# Side-chain recognition between a minibinder and a radical SAM protein

The target was a radical SAM protein from Microbacterium.

Target sequence: LTVDEIVRIARVAAADGITTFRLTGGEPLLRADIVEVVRRLAGVTGADGRPVQVAMTTNGIRLPQLLPALVEAGLDRLNISIDTL

Starting binder sequence: QNEVQRQVGIMISKLPEESRKFVAEVEEIAAKAKSQEEMQDGQQKLAKKYPKQANDFLDLIREILKKFTDAELLQLGPRILSIVLNFVLANN

Modelled complex:
Amino acid sequence: LTVDEIVRIARVAAADGITTFRLTGGEPLLRADIVEVVRRLAGVTGADGRPVQVAMTTNGIRLPQLLPALVEAGLDRLNISIDTL
Amino acid sequence: QNEVQRQVGIMISKLPEESRKFVAEVEEIAAKAKSQEEMQDGQQKLAKKYPKQANDFLDLIREILKKFTDAELLQLGPRILSIVLNFVLANN
Repeated sequence: LTVDEIVRIARVAAADGITTFRLTGGEPLLRADIVEVVRRLAGVTGADGRPVQVAMTTNGIRLPQLLPALVEAGLDRLNISIDTL
Repeated sequence: QNEVQRQVGIMISKLPEESRKFVAEVEEIAAKAKSQEEMQDGQQKLAKKYPKQANDFLDLIREILKKFTDAELLQLGPRILSIVLNFVLANN
């Protein structure tokens, strides 16, 4: 799915009361537009008027390169999965 | 119960039998999951095992997005929206 499609689903779900979006997809850091995805998701407002939380689960391999941009974009939580390491 | 949910049910019924079974398993994983992470982990593993059926479900999601307004999508309700959202986030 495109960034626009993902954000549209997220916006509708947030309006319905979902407060946290966890990015896990195959390996999310392989997605070329992952920083834009995080930025746009972090801009979604929940049904209570509060910003949604954006979380990610990643294998961590690309993380040293991308973490500063992800934090700047609004990433709130990070889990590193070690089951493949 | 509502017209949007009924139309989505019709769209699912038009899928091949194996893809209808795949959607049913996605729903079962969501019903049993105790967290968003558990739901996504199960849905991701299922999609890896049945990549053809996972693509059929992603195409169905795109058709749903094209067919309905944001207000109509809200009528799917929190459970269905959660399933759709989490599958998309787990299989991007």

All structures and effects on binding were computed, not measured by experiment.

## 1. N92D

The binder's last residue, Asn92, hydrogen-bonded through its backbone to target Arg31. The substitution N92D left predicted binding essentially unchanged from the parent, the best design so far, and was not kept. Asp92 lay against target Leu1 and bonded to its backbone, but binder Leu58 lost Leu1 and binder Val88 lost target Ile9, suggesting an even trade.

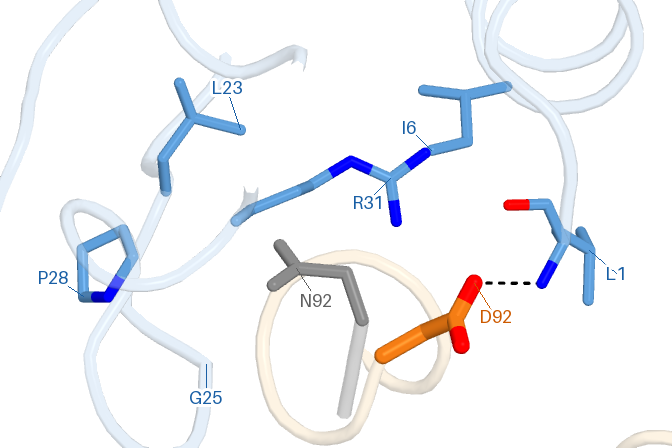
N92D near target Leu1 and Arg31, with the old side chain gray, the new one orange and target residues blue. Each close-up shows one of several predicted models, with close polar atoms joined by dashes; only those that persist from model to model count as bonds in the text.

## 2. L58N, P78G, L85I

Binder Leu58 touched target Leu1, Pro78 met target Asp16, and Leu85 sat among target Ile9, Ala10, Ile18 and Phe21. In the modelled complex, this variant bound about as favorably as the parent, which was retained. Asn58 still reached Leu1, the Gly78 backbone bonded to Asp16, and Ile85 gave up Ile18. The binder also shifted, perhaps accommodating the changes.

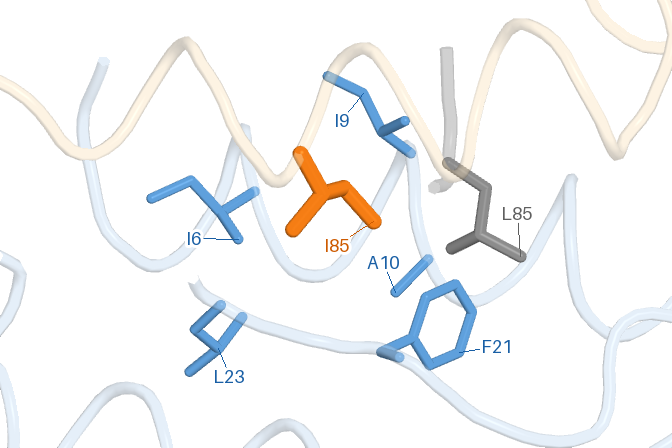
L85I near target Ile9, Ala10 and Phe21, with the old binder superimposed on the new pose.

## 3. D70F, L74H, P78R

In binder helix 5, Asp70 formed salt bridges with target Arg8 and Arg11, while Leu74 covered target Val12, Ala15 and Asp16, the last shared with binder Pro78. The variant was expected to bind about as avidly as the parent and was set aside. Phe70 rested on Arg11 and Val12, His74 touched only Asp16, and Arg78 paired with that acid. The new salt bridge may have offset those lost.

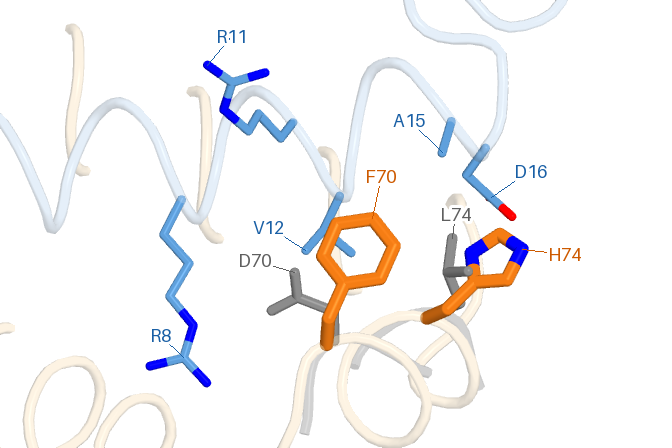
D70F and L74H opposite target Arg8, Arg11, Val12 and Asp16.

## 4. S82L

Ser82, in binder helix 6, only grazed target Ile18. S82L neither helped nor hurt computed binding and was not adopted. Leu82 did settle against Ile18, but this added hydrophobic contact was apparently worth little.

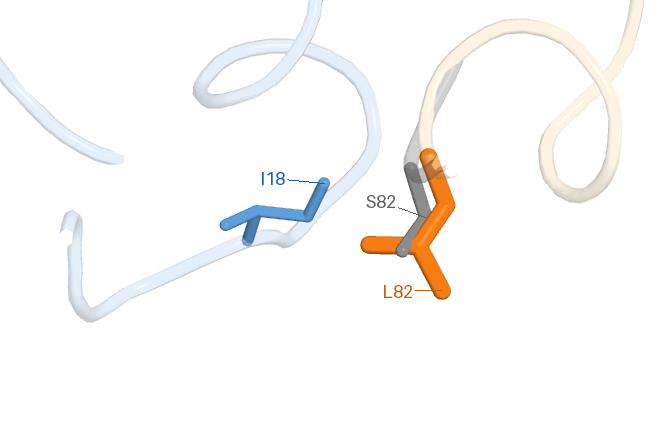
S82L beside target Ile18.

## 5. L58Y

Leu58, in binder helix 4, leaned on target Leu1. With L58Y, the binder was predicted to engage the target much as before, so the parent stayed. Tyr58 preserved the contact, although binder Val88 lost target Ile9. Since asparagine had also reached Leu1, position 58 seemed permissive.

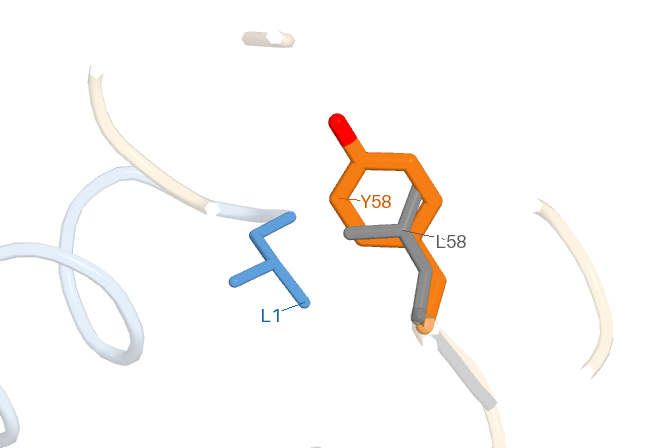
L58Y beside target Leu1.

## 6. R62A, D70G, P78Q, L81M

Binder Arg62 paired with target Glu5, and Asp70 with target Arg8 and Arg11; binder Pro78 and Leu81 both met target Asp16. In the predictions, this variant performed far worse than the parent and was discarded. It could not be placed reliably on the target. Removing both charged anchors together may have contributed, but no substitution was isolated.

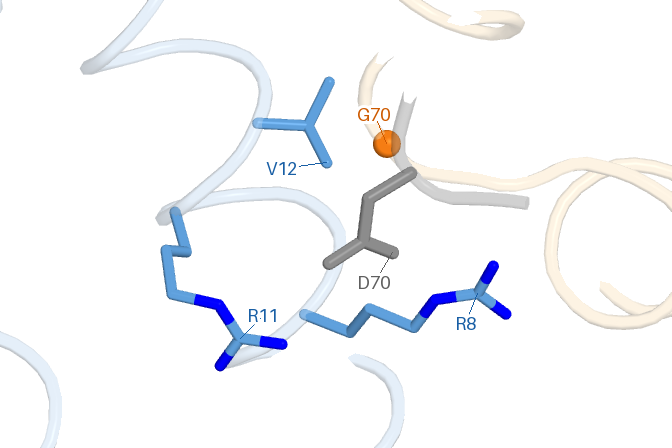
D70G near target Arg8, Arg11 and Val12, with the variant superimposed on the parent's pose.

## 7. R62E, V88G, L89I, A90H

Besides Arg62, the partner of target Glu5, this variant altered the end of binder helix 6. There Val88 touched target Leu1 and Ile9, Leu89 lay on target Phe21 and Arg22, and Ala90 skirted the target's Thr24–Gly26 loop. The substitutions hurt predicted binding and were dropped.

Glu62 faced a like charge, Gly88 made little contact, and Ile89 moved to target Ile6, losing backbone hydrogen bonds to the loop. These changes probably outweighed a new bond from His90 to the Thr24 backbone.

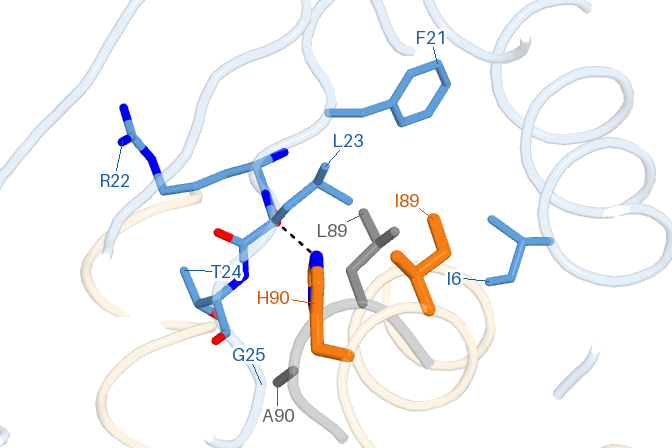
L89I and A90H near target Ile6, Phe21, Arg22 and Thr24.

## 8. L65D, V84M, L85Y, L89N

Binder Leu65, Val84 and Leu85 converged on target Ile9, and Leu85 and Leu89 shared target Phe21. When modelled, the variant bound far less favorably than the parent and was rejected. No dependable arrangement emerged from which to read contacts. A plausible cause was the cost of burying charged and polar groups against a hydrophobic patch.

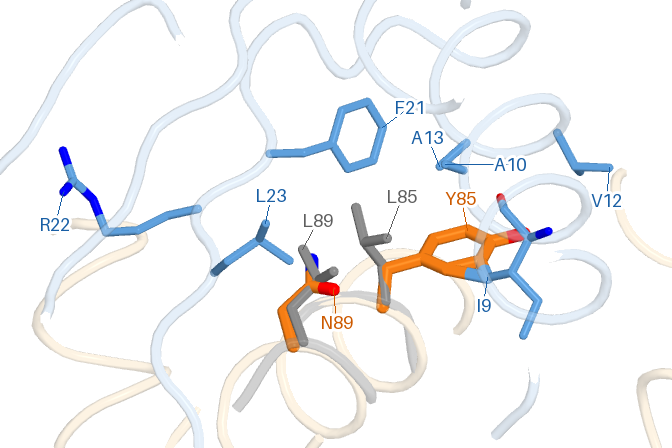
L89N and L85Y with target Ile9, Phe21 and Arg22.

## 9. Q40H, V84A, L85F, A90S

Gln40, in binder helix 3, hydrogen-bonded to the backbone of target Arg22. Binder Val84 and Leu85 touched target Ile9, and Ala90 lay near target Gly25. The variant was expected to bind less avidly than the parent and was not kept. Phe85 exchanged target Ile18 for Ala13 and the Ser90 backbone bonded to Gly25, but His40 and Ala84 scarcely reached the target. Binder Gln36 and Glu37 also lost contacts, suggesting that helix 3 had loosened.

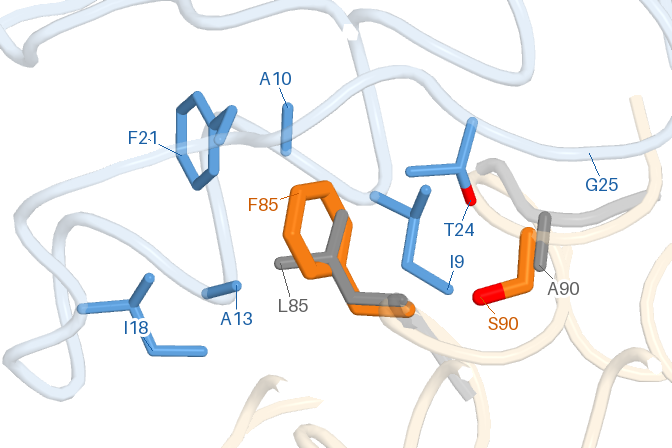
L85F and A90S near target Ile9, Ala13, Phe21 and Gly25.

## 10. D70Q

Binder Asp70 bridged target Arg8 and Arg11 and touched target Val12. D70Q made no appreciable difference to computed binding, and the parent remained. Gln70 kept only Val12, while binder Asn92 gained a bond to target Gly25. The salt bridges appeared dispensable, perhaps because water competes well for such charges.

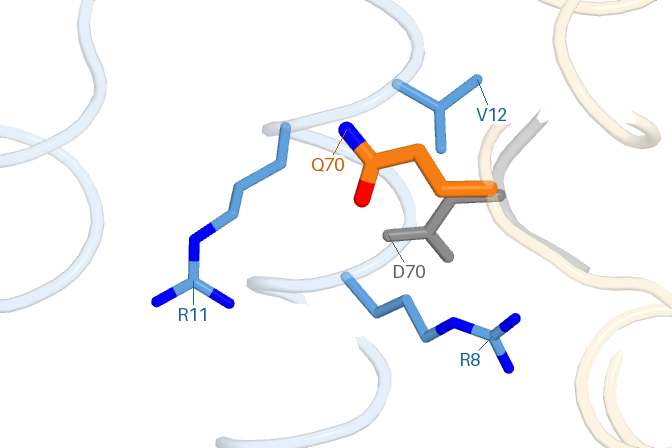
D70Q opposite target Arg8, Arg11 and Val12.

## 11. L65Y

Leu65, in binder helix 4, contacted target Glu5 and Ile9, and its backbone bonded to target Arg8. With L65Y, the binder was predicted to bind more readily, and it became the parent. Tyr65 retained Arg8 and Ile9. Elsewhere, binder Gln40 gained a hydrogen bond to target Thr24 and Leu85 reached target Ala13, while binder Pro78 and Val84 lost contacts. The larger ring may have helped by reseating the interface.

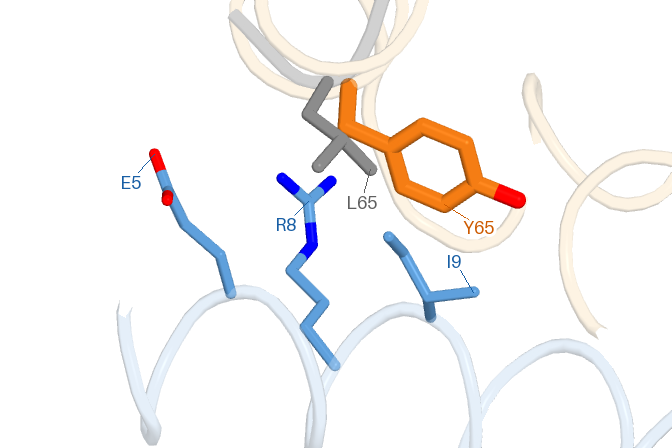
L65Y beside target Glu5, Arg8 and Ile9.

## 12. R62G, D70R, S82D

In the new parent, Arg62 paired with target Glu5, Asp70 paired with target Arg8, and Ser82 brushed target Ile18. The variant performed far worse in the predictions and was discarded. Its placement was too uncertain to assign contacts. Possible causes included a lost salt bridge, a helix weakened by glycine, and repulsion between Arg70 and the target's arginines.

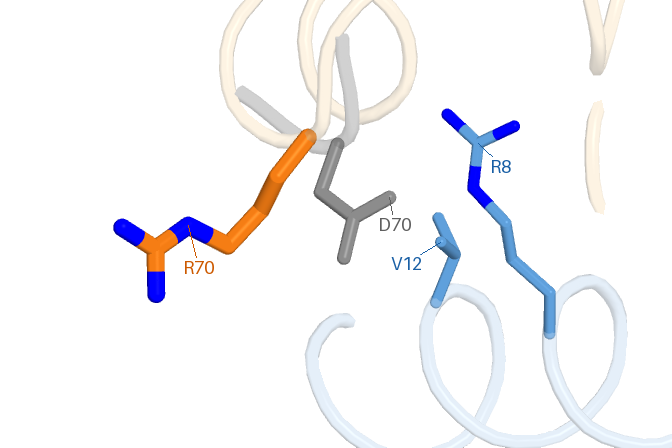
D70R near target Arg8 and Val12, with the variant superimposed on the parent's pose.

## 13. A90H

Binder Ala90 made only glancing contact with the target's Thr24–Gly26 loop. A90H alone greatly hurt predicted binding and was rejected. His90 bonded to target Thr24 and Gly25, but binder Gln40 and Gln44 lost their bonds to Thr24, and binder Leu89 its bond to Gly25, which Gln44 now engaged. The bulky ring probably disturbed this network, though the contacts did not fully explain so large a penalty.

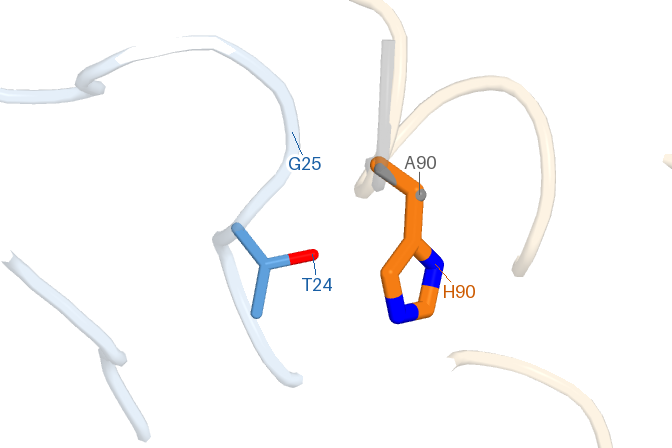
A90H beside target Thr24 and Gly25.

## 14. Q43M, P78H, A90T

Binder Gln43 had no lasting target contact, while Pro78 and Ala90 only skimmed target Asp16 and the Thr24 loop, respectively. In the modelled complex, this variant bound more favorably than the parent and replaced it. His78 hydrogen-bonded to Asp16 and reached target Ile18, Thr90 fitted against target Thr24 and Gly25, and Met43 stayed clear. Filling either loose site could have supplied the gain.

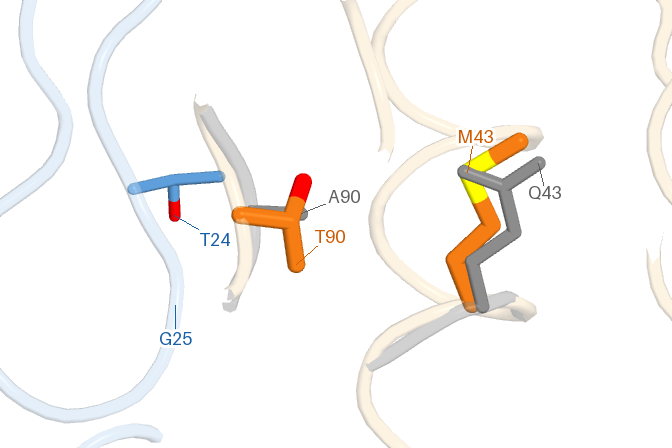
A90T and Q43M with target Thr24 and Gly25.

## 15. Q40S, D70F, L74M

Binder Gln40 bonded to the target's Arg22 backbone, Asp70 paired with target Arg8 and Arg11, and Leu74 covered target Val12, Ala15 and Asp16. The variant was expected to bind less avidly than the parent and was dropped. Met74 kept the same partners and Phe70 lay across Arg11, Val12 and Ala15, but Ser40 lost the backbone bond. Because Phe70 had been tolerated in variant 3, the short serine was a plausible, unproven cause.

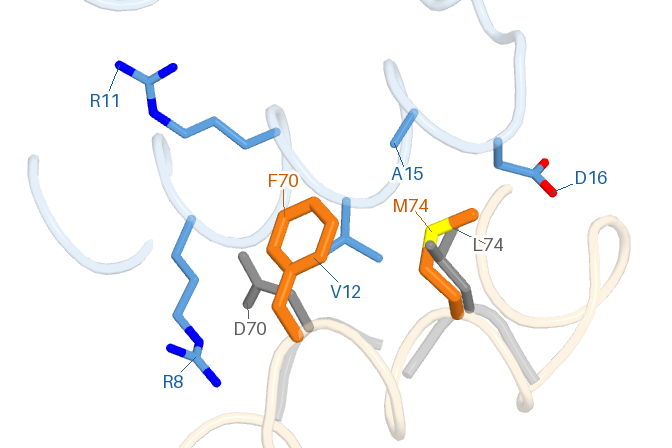
D70F and L74M opposite target Arg11, Val12, Ala15 and Asp16.

## 16. V23I, D70H, I80K, N91S

Binder Val23, Ile80 and Asn91 had no persistent target partners, whereas Asp70 engaged target Arg8, Arg11 and Val12. Together the substitutions helped computed binding and were kept. His70 touched only Val12, and the other three remained off the interface, so the contacts did not explain the gain.

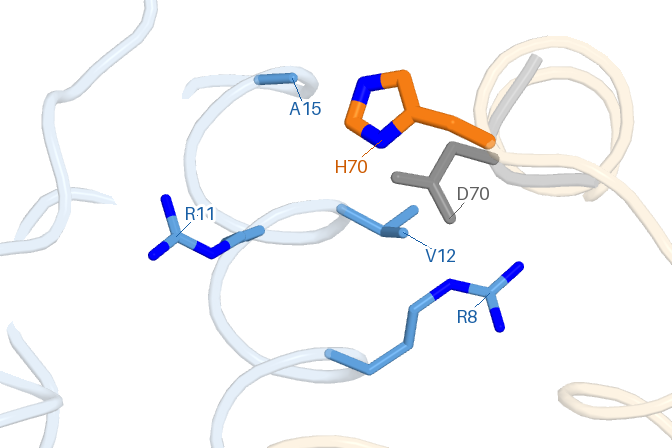
D70H opposite target Arg8, Arg11, Val12 and Ala15.

## The resulting design and what the predictions favored

Variant 16 was the best overall, with far better predicted binding than the starting design and a confidently modelled interface. It carried V23I, Q43M, L65Y, D70H, P78H, I80K, A90T and N91S.

Final sequence: QNEVQRQVGIMISKLPEESRKFIAEVEEIAAKAKSQEEMQDGMQKLAKKYPKQANDFLDLIREIYKKFTHAELLQLGHRKLSIVLNFVLTSN

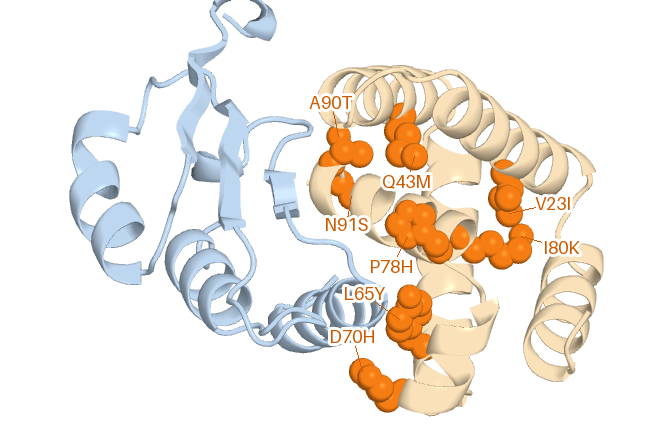
The final complex, with the target pale blue, the binder pale orange and side chains that differ from the start as orange spheres.

The predictions favored a hydrophobic face over target Ile9, Val12 and Phe21, supplied by binder Tyr65, Leu73, Leu74, Leu81, Leu85, Val88 and Leu89. Tyrosine at 65 was the only substitution shown to help on its own. Around this face, the better designs kept binder Gln40, long enough to reach the target's Arg22 backbone, and binder Arg62 opposite target Glu5. They also gained a hydrogen-bonding histidine at 78, beside target Asp16, and a compact threonine at 90, beside target Gly25. Binder position 70 did not need an acid.

The clearest thing to avoid was histidine at binder position 90. On the weaker evidence of combined substitutions, the predictions also disfavored replacing Gln40 or Arg62, placing arginine at 70, shrinking Val84 or Val88, and putting small charged or polar side chains into the binder's hydrophobic face.